Interviewer: Which surface of the target does the binder cover?

Designer: The target is a YlxR domain-containing protein from Bacillota. The binder, a nanobody, covers a patch of mixed charged and nonpolar side chains, spanning strand, loop and helix. The structures and outcomes here all come from computation, and none is an experimental finding.

Interviewer: The target sequence is: MENKSGQGKEKRIPERQCLGCNRHRPKREMLRVVRGPDGSISLDFTGKKSGRGAYVCPERKCLQKARKSRRIENNLGCSIPEQVYDEMESELQAYEDRGTGNERAE

The starting nanobody is: QVQLQESGGGLVQPGGSLRLSCTASESIDSLIIMGWYRQISGKERELVARIFLLSGSEDYSDSVKGRFTITRDNTKNTVYLQMNSLKRGDTAVYYCNARSFGRYGLEDIWGQGTQVTVSS

Modelled complex:
């Protein structure tokens, strides 16, 4: 069969599964959690950090679900200390609060 | 930075309909999500409906499923919320929201809100 139609090689934006809600979305719509070359774990808002990435929807709820299920650790092949999760969730919480009309950003 | 202009709120009887509009000051092609939140008096702000702008995926809160529909018109940089079968419990200030990735985090942009009042 000459597979020239319906090929996944056409210009489509790569999709990733959210490790929180299991929905598949274009990776440009998703938040990346990166394991860097030095083993550090952090959020990557631009997609430009070096390392292996795991993906969640860009909201704190999906990060929390992925944390509870340990799917980020399984995907990245490492342990993630609770403090690192706390820091990532706090980072997302602060940005989500910023848009509520409060003068003080959180 | 993108600014959001909401319109379409007002007073309506139970069972009635309204359509909210939210127009962005610039092209919405760079945004990830647009949607609507509401704040019912005495309660925390809650998601009503949102649309992911690349995929077209839509999410609705349980309280509005089947009654509200979010749509978009990229040529007008606008999202709409069609609200049907309105109930007194839908009375709230409705806020348009847009989300994008910034250099250092998620960026949210909010409209100023439009009042929807469902009363006989």
């Amino acid at each position: 069969m000459e597979n020239k139609s319906g090929q996944g090689k056409e210009k489509r934006i790569p999709e990733r599964q959210c490790l929180g809600c299991n929905r598949h979305r274009p990776k440009r719509e998703m938040l990346r959690v990166v394991r860097g070359p030095d083993g550090s774990i952090s959020l990557d808002f631009t997609g430009k950090k070096s390392g292996r990435g795991a993906y969640v929807c860009p909201e704190r709820k999906c990060l929390q679900k992925a944390r509870k299920s340990r799917r980020i650790e399984n995907n990245l092949g490492c342990s993630i200390p609770e403090q690192v999760y706390d820091e990532m969730e706090s980072e997302l919480q602060a940005y989500e609060d910023r848009g509520t009309g409060n003068e003080r950003a959180e | 930075q993108v600014q959001l202009q909401e319109s379409g709120g007002g007073l309506v009887q139970p069972g009635g309909s309204l359509r909210l509009s939210c127009t962005a000051s610039e092209s919405i092609d760079s945004l990830i999500i647009m949607g609507w939140y509401r704040q019912i008096s005495g309660k925390e702000r809650e998601l009503v409906a949102r649309i992911f702008l690349l995929s077209g995926s839509e999410d609705y809160s349980d309280s509005v499923k089947g009654r509200f529909t979010i749509t978009r018109d990229n040529t007008k940089n606008t999202v709409y919320l069609q609200m049907n079968s309105l109930k007194r419990g839908d009375t709230a200030v409705y806020y348009c929201n847009a989300r994008s990735f910034g250099r250092y985090g998620l960026e949210d942009i909010w409209g100023q809100g439009t009042q929807v009042t469902v009363s006989s």

Numbering is sequential along each chain, with no antibody scheme. Mutations always belong to the binder, and the template is the best design so far. What happens with I33F, R50K and F101V?

Designer: In CDR1, I33 grazes target P58. In CDR2, R50 forms a salt bridge with target E59, and in CDR3, F101 packs against target E29, M30, L31 and P58. The variant ranks far lower, with no reliable pose. Valine may be too small for that patch, but any of the mutations could be responsible.

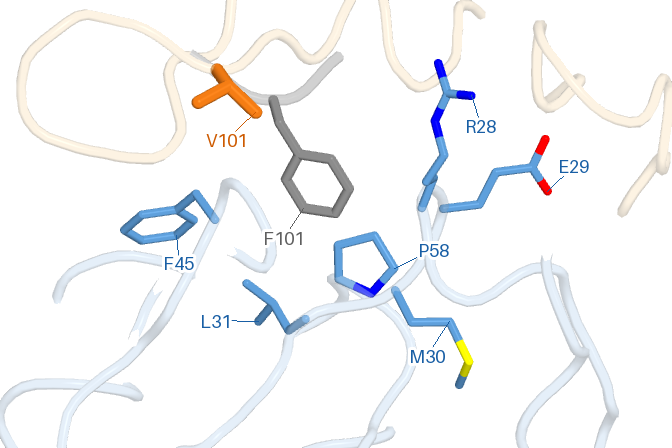
F101V is shown with the old side chain gray, the new one orange, and target residues including M30, L31 and P58 blue. Only one of the repeated predictions is pictured each time, with dashes for its possible hydrogen bonds; a bond that most other predictions lack is treated as absent in the text.

Interviewer: What about I32L with F52L?

Designer: Both old residues lie against target E29, and F52 also covers R25. Predicted affinity decreases sharply, and the binder cannot be placed with confidence. Leucine probably replaces the flat ring poorly, though I32L may contribute.

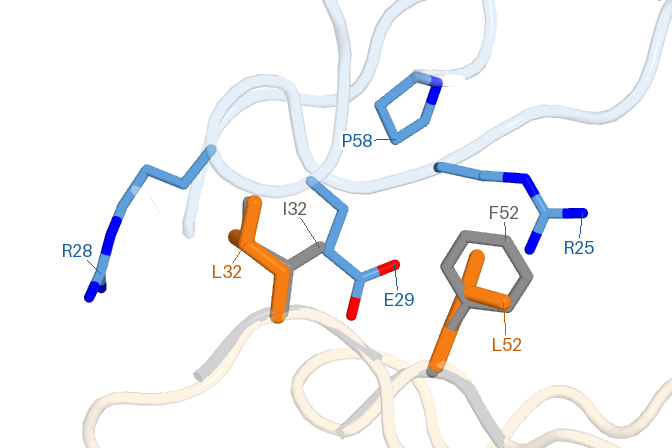
F52L and I32L are overlaid on the template's pose, near target R25 and E29.

Interviewer: And I32L with D108Y?

Designer: Binder I32 rests on target E29, while D108 in CDR3 only brushes Y95, E96 and G99. This variant is far inferior by the score. The tyrosine packs against target Y95 and E96, but L32 merely grazes R28. Binder R99 loses its salt bridge to target E96, and F101 loses E29 and L31. The new packing seems to cost more than it brings.

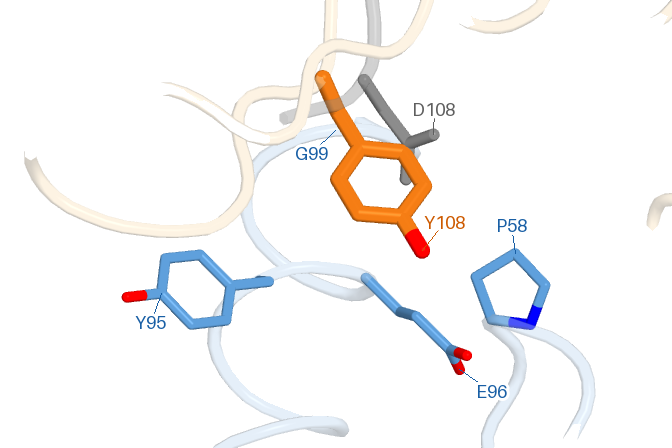
D108Y is shown beside target Y95, E96 and G99.

Interviewer: How do S57D, G102Y and L106V fare?

Designer: Binder S57 hydrogen-bonds to target R23 and R25, G102 skims F45 and T46, and L106 packs against F45, P58 and L92. The variant ranks lower. The aspartate makes salt bridges with both arginines, but the pose shifts, and binder D59 loses its bridge to R25 and Y104 its backbone bond to Y95. Y102 hardly touches the target, and V106 keeps only F45. The lost contacts may outweigh the new charge pairing.

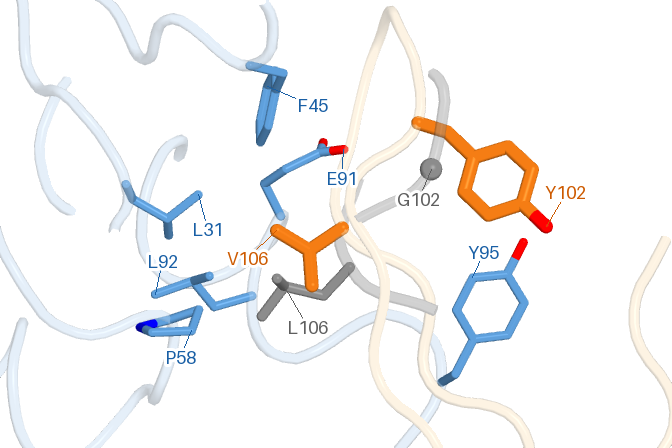
L106V and G102Y are shown with target F45, P58 and L92.

Interviewer: What do L54K and G102A do?

Designer: L54 in CDR2 packs against target I13, P26 and E29, with a backbone hydrogen bond to E29. G102 lightly touches F45 and T46. Predicted affinity decreases. Lysine keeps the E29 contacts but gives up I13 and P26 and brings positive charge near target R28. That looks the likelier cause, since A102 still only grazes F45.

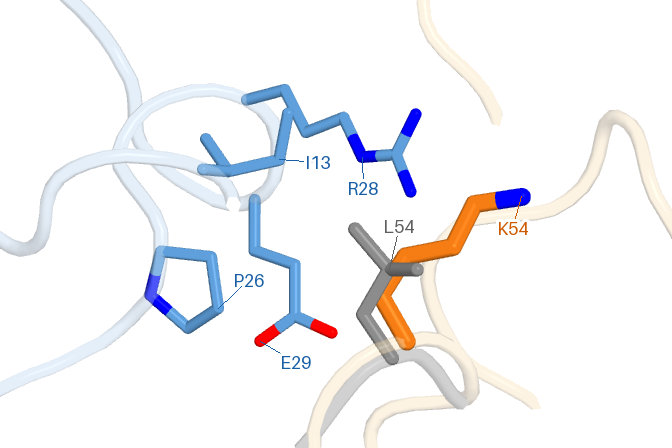
L54K is shown among target I13, P26, R28 and E29.

Interviewer: Take R50G, S55A and F101I.

Designer: Binder R50 pairs with target E59, S55 rests on P26 and hydrogen-bonds to E29, and F101 covers the patch around M30. The result is inferior by the score. The binder adopts a different pose, where G50 and A55 make no lasting contact and I101 lies on target Y95 and E96. Removing several anchors together probably lets it move.

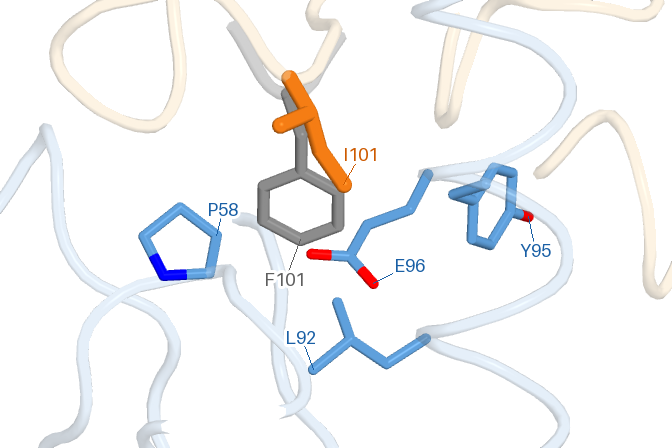
F101I is shown near target Y95 and E96, with the old binder overlaid on the new pose.

Interviewer: And S55N, Y104R and G105P?

Designer: Binder S55 bonds to target E29, the Y104 backbone bonds to Y95, and G105 brushes F45 and Y95. This one ranks much lower and has no dependable pose. Asparagine might crowd position 55, or proline might distort CDR3, but these effects cannot be separated.

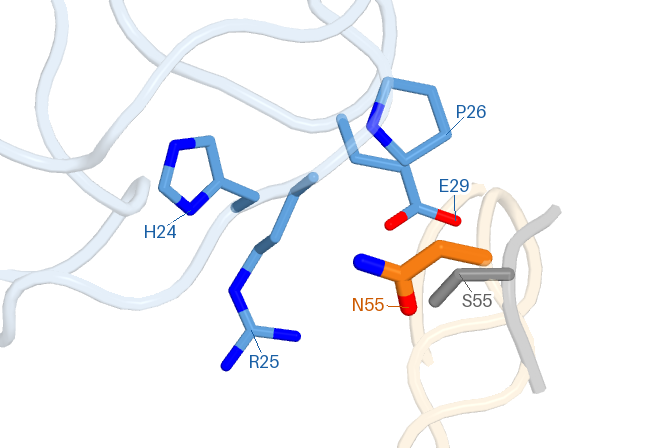
S55N is overlaid on the template's pose, near target P26 and E29.

Interviewer: What about S55R with Y104M?

Designer: These replace the same serine at target P26 and E29 and the same tyrosine at Y95. Predicted affinity decreases steeply, leaving no trustworthy pose. Arginine could in principle pair with E29, but it is bulky, and target R25 nearby may repel it.

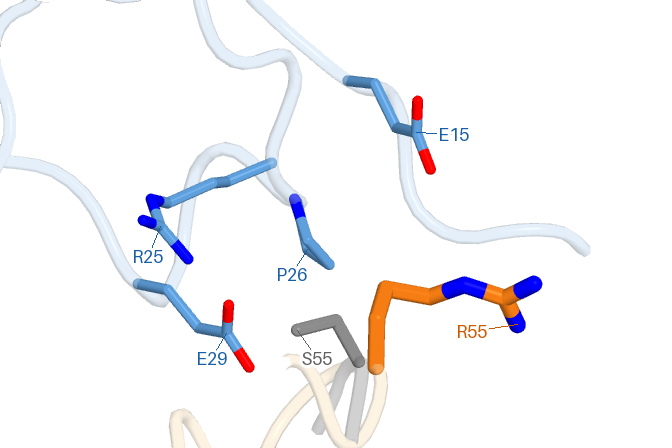
S55R is overlaid on the template's pose, beside target R25, P26 and E29.

Interviewer: Suppose S55R comes with S57R and R99G.

Designer: The binder's serines bond to target E29, R23 and R25, while its R99 bonds to the P58 backbone and pairs with E96. The variant is greatly inferior by the score, and its placement is uncertain. It plausibly suffers from putting arginines beside arginines while removing a salt bridge.

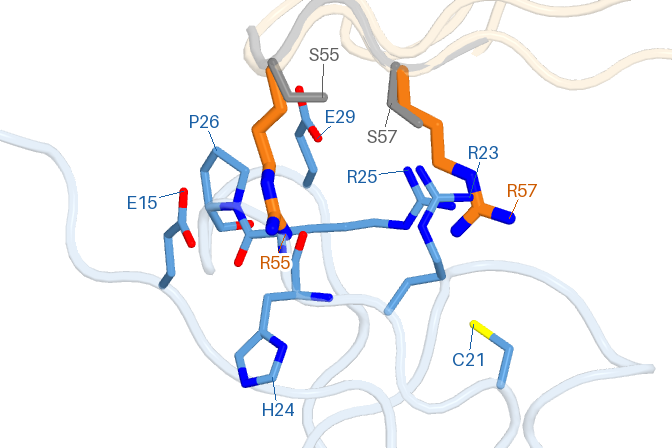
S55R and S57R are overlaid on the template's pose, near target R23, R25 and E29.

Interviewer: How about F52I with L54A?

Designer: Binder F52 covers target R25 and E29, and L54 covers I13, P26 and E29. The pair ranks far lower, with no convincing pose. Both side chains shrink, which probably leaves too little packing around E29.

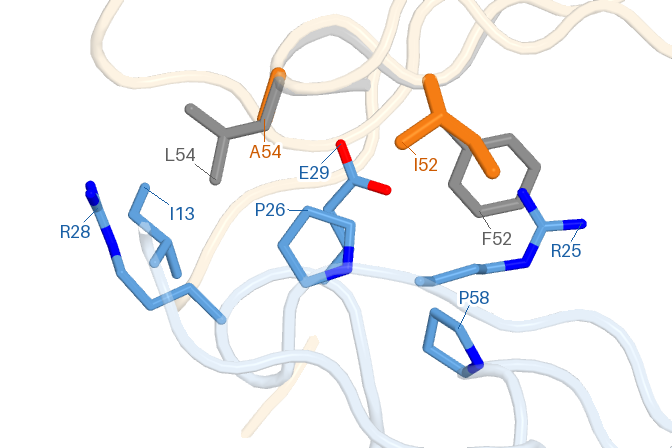
L54A and F52I are overlaid on the template's pose, near target I13, R25, P26 and E29.

Interviewer: What comes of F52W, S55G and F101L?

Designer: Binder F52 lies on target R25 and E29, S55 on P26 and E29, and F101 on E29, M30, L31 and P58. Predicted affinity increases, and this becomes the template. Tryptophan keeps the old contacts and adds P58, glycine retains the backbone bond to E29, and leucine packs against M30 and F45. Binder D29 gains a backbone bond to target R28, although the D59 bridge to R25 and the Y104 bond to Y95 disappear. The broader ring may help, but no mutation is isolated.

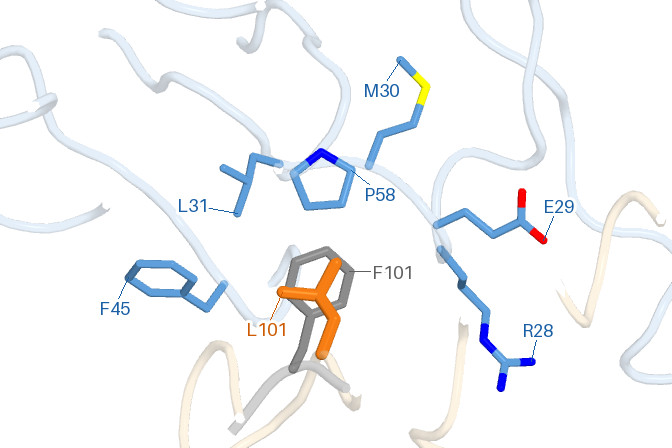
F101L is shown with target M30, L31, F45 and P58.

Interviewer: From there, what do L31F, L54G and L106R do?

Designer: Binder L31 has no stable contact, L54 now rests on target P26, R28 and E29, and L106 on F45 and Y95. The variant is far inferior by the score, without a reliable pose. Stripping one nonpolar side chain and charging another likely undermines both patches.

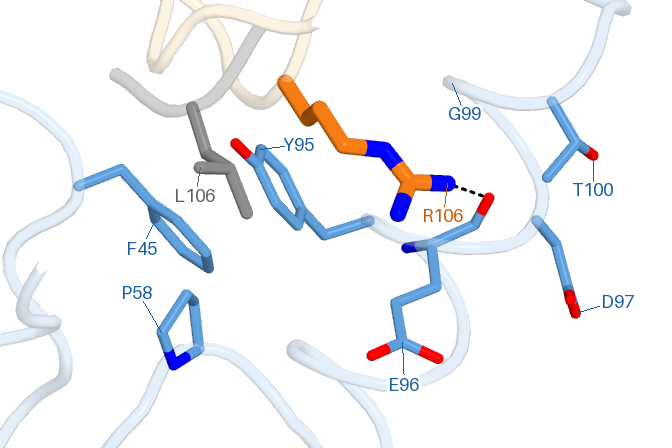
L106R is shown near target F45, Y95 and E96.

Interviewer: And W52F with L54S?

Designer: Binder W52 spans target R25, E29 and P58, next to L54 on P26, R28 and E29. Predicted affinity decreases greatly, and no clear pose emerges. Phenylalanine is tolerated in the starting design, so the small serine is suspect, though the reversion may matter too.

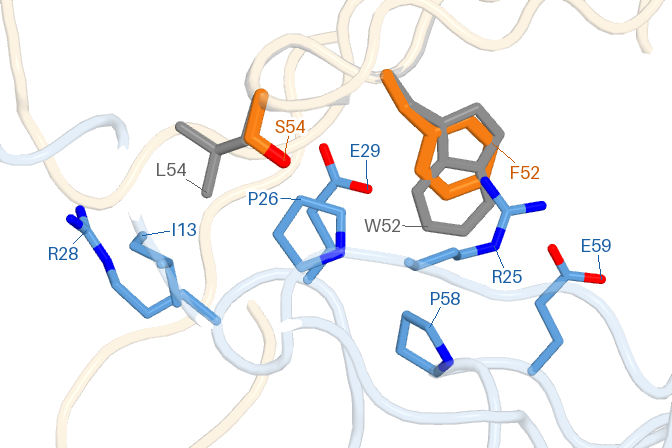
W52F and L54S are overlaid on the template's pose, near target R25, P26, E29 and P58.

Interviewer: What about L54Y with Y104G?

Designer: L54 has those same partners, and binder Y104 now only grazes target Y95. This variant ranks higher and becomes the template. Y54 keeps the leucine's contacts and extends to target K9 and I13, while binder L101 gains a backbone bond to R28. G104 remains marginal, so the wider packing at 54 is a plausible reason, though glycine could also ease the loop's shape.

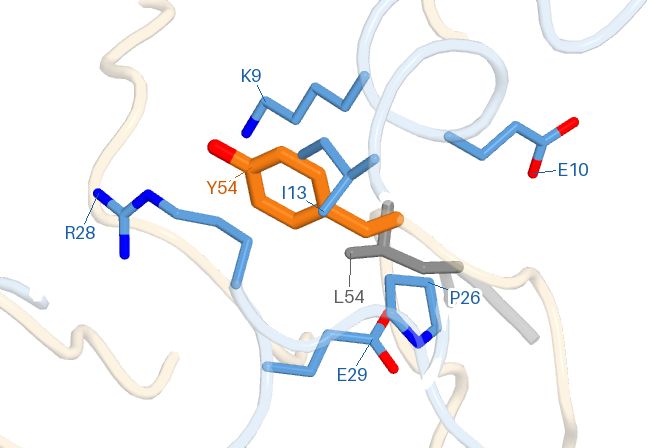
L54Y is shown among target K9, I13, P26, R28 and E29.

Interviewer: How do L53I and D108V compare?

Designer: Binder L53 brushes target K9 and E29, and D108 packs against G99. The variant is superior by the score, so both mutations carry forward. I53 grazes E29 and V108 still rests on G99. The pose shifts, with binder R99 losing its bond to target P58, and L101 losing R28 and F45. These contacts don't explain the gain, although removing an acid near target E96 might help.

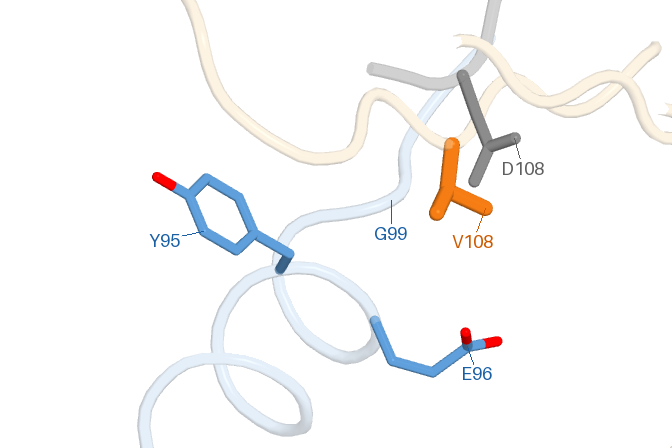
D108V is shown beside target Y95, E96 and G99.

Interviewer: What happens with W52G, Y54N and G104L?

Designer: In this template, W52 covers target R25, E29, C57 and P58. Y54 covers I13, P26, R28 and E29 and hydrogen-bonds to the latter two, while G104 skims Y95. The variant ranks much lower. All the new residues make only glancing contact, and the pose shifts. Binder Y37 gains a bond to target E59, but G55, S57 and G102 lose theirs to E29, R25 and F45. The rings probably help hold those bonds in place.

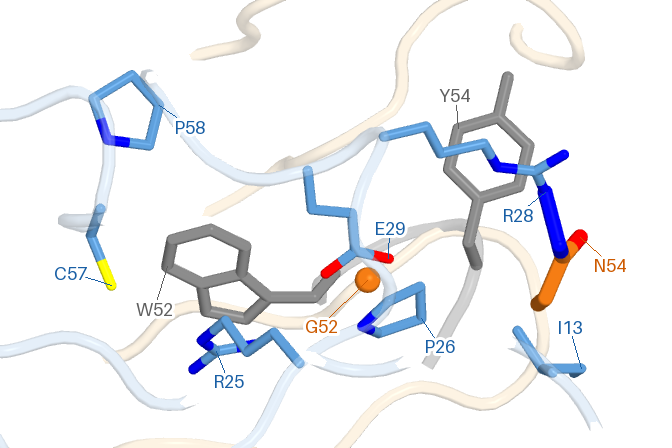
Y54N and W52G are shown with target R25, P26, R28, E29 and P58.

Interviewer: And D59L, G105S and L106E?

Designer: Binder D59 pairs with target R23, G105 lightly touches F45 and Y95, and L106 packs against both. There is a large decrease in predicted affinity, with no credible pose. Losing a salt bridge and pressing an acid against aromatic rings are both plausible causes.

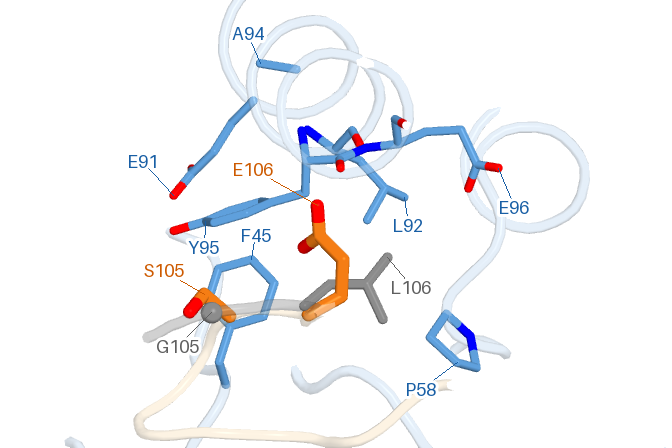
L106E and G105S are overlaid on the template's pose, near target F45 and Y95.

Interviewer: What about W52F, Y54G and V108E?

Designer: The binder's W52 and Y54 both pack around target E29, and V108 rests on G99. This variant is far inferior by the score and cannot be positioned reliably. Reduced CDR2 packing may be the reason, perhaps with repulsion between the new glutamate and target E96.

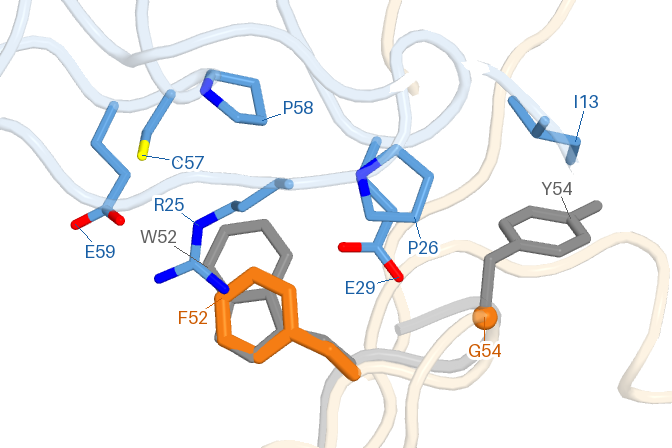
W52F and Y54G are overlaid on the template's pose, near target R25, P26, E29 and P58.

Interviewer: Which design is best overall?

Designer: The one carrying F52W, L53I, L54Y, S55G, F101L, Y104G and D108V. It ranks far higher than the start, and its interface is predicted with confidence. Its sequence is: QVQLQESGGGLVQPGGSLRLSCTASESIDSLIIMGWYRQISGKERELVARIWIYGGSEDYSDSVKGRFTITRDNTKNTVYLQMNSLKRGDTAVYYCNARSLGRGGLEVIWGQGTQVTVSS

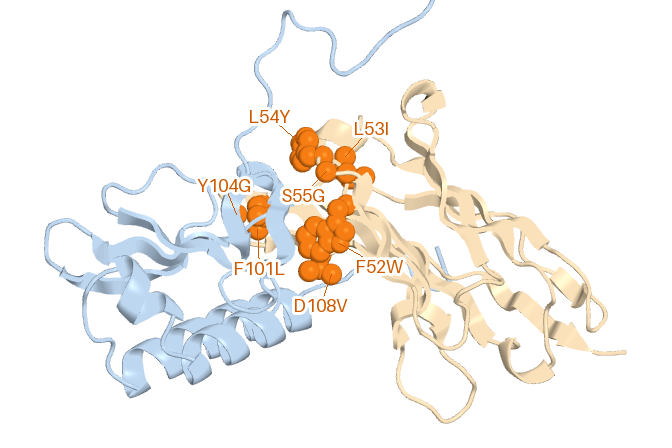
The final complex shows the target in pale blue, the binder in pale orange, and the side chains changed from the start as orange spheres.

Interviewer: So what does this target want from a binder?

Designer: The predictions favor large aromatics at binder positions 52 and 54, covering the target around R25, P26, E29 and P58, with glycine at 55 keeping a backbone bond to E29. Polar partners surround them: binder S57 for target R25, D59 for R23, R50 for E59 and R99 for E96.

In CDR3, they favor leucine at 101 against target M30 and at 106 against F45 and Y95, with G102 bonding to the F45 backbone. Binder I32 rests on target E29, while framework R45, W110 and Q112 hold the target's tail between G99 and E103.

They argue against small side chains at binder 52 or 54, bulky ones at 55, positive charge at 54, 55 or 57, and either charge at 106. Because the mutations come in groups, each of these preferences remains an inference.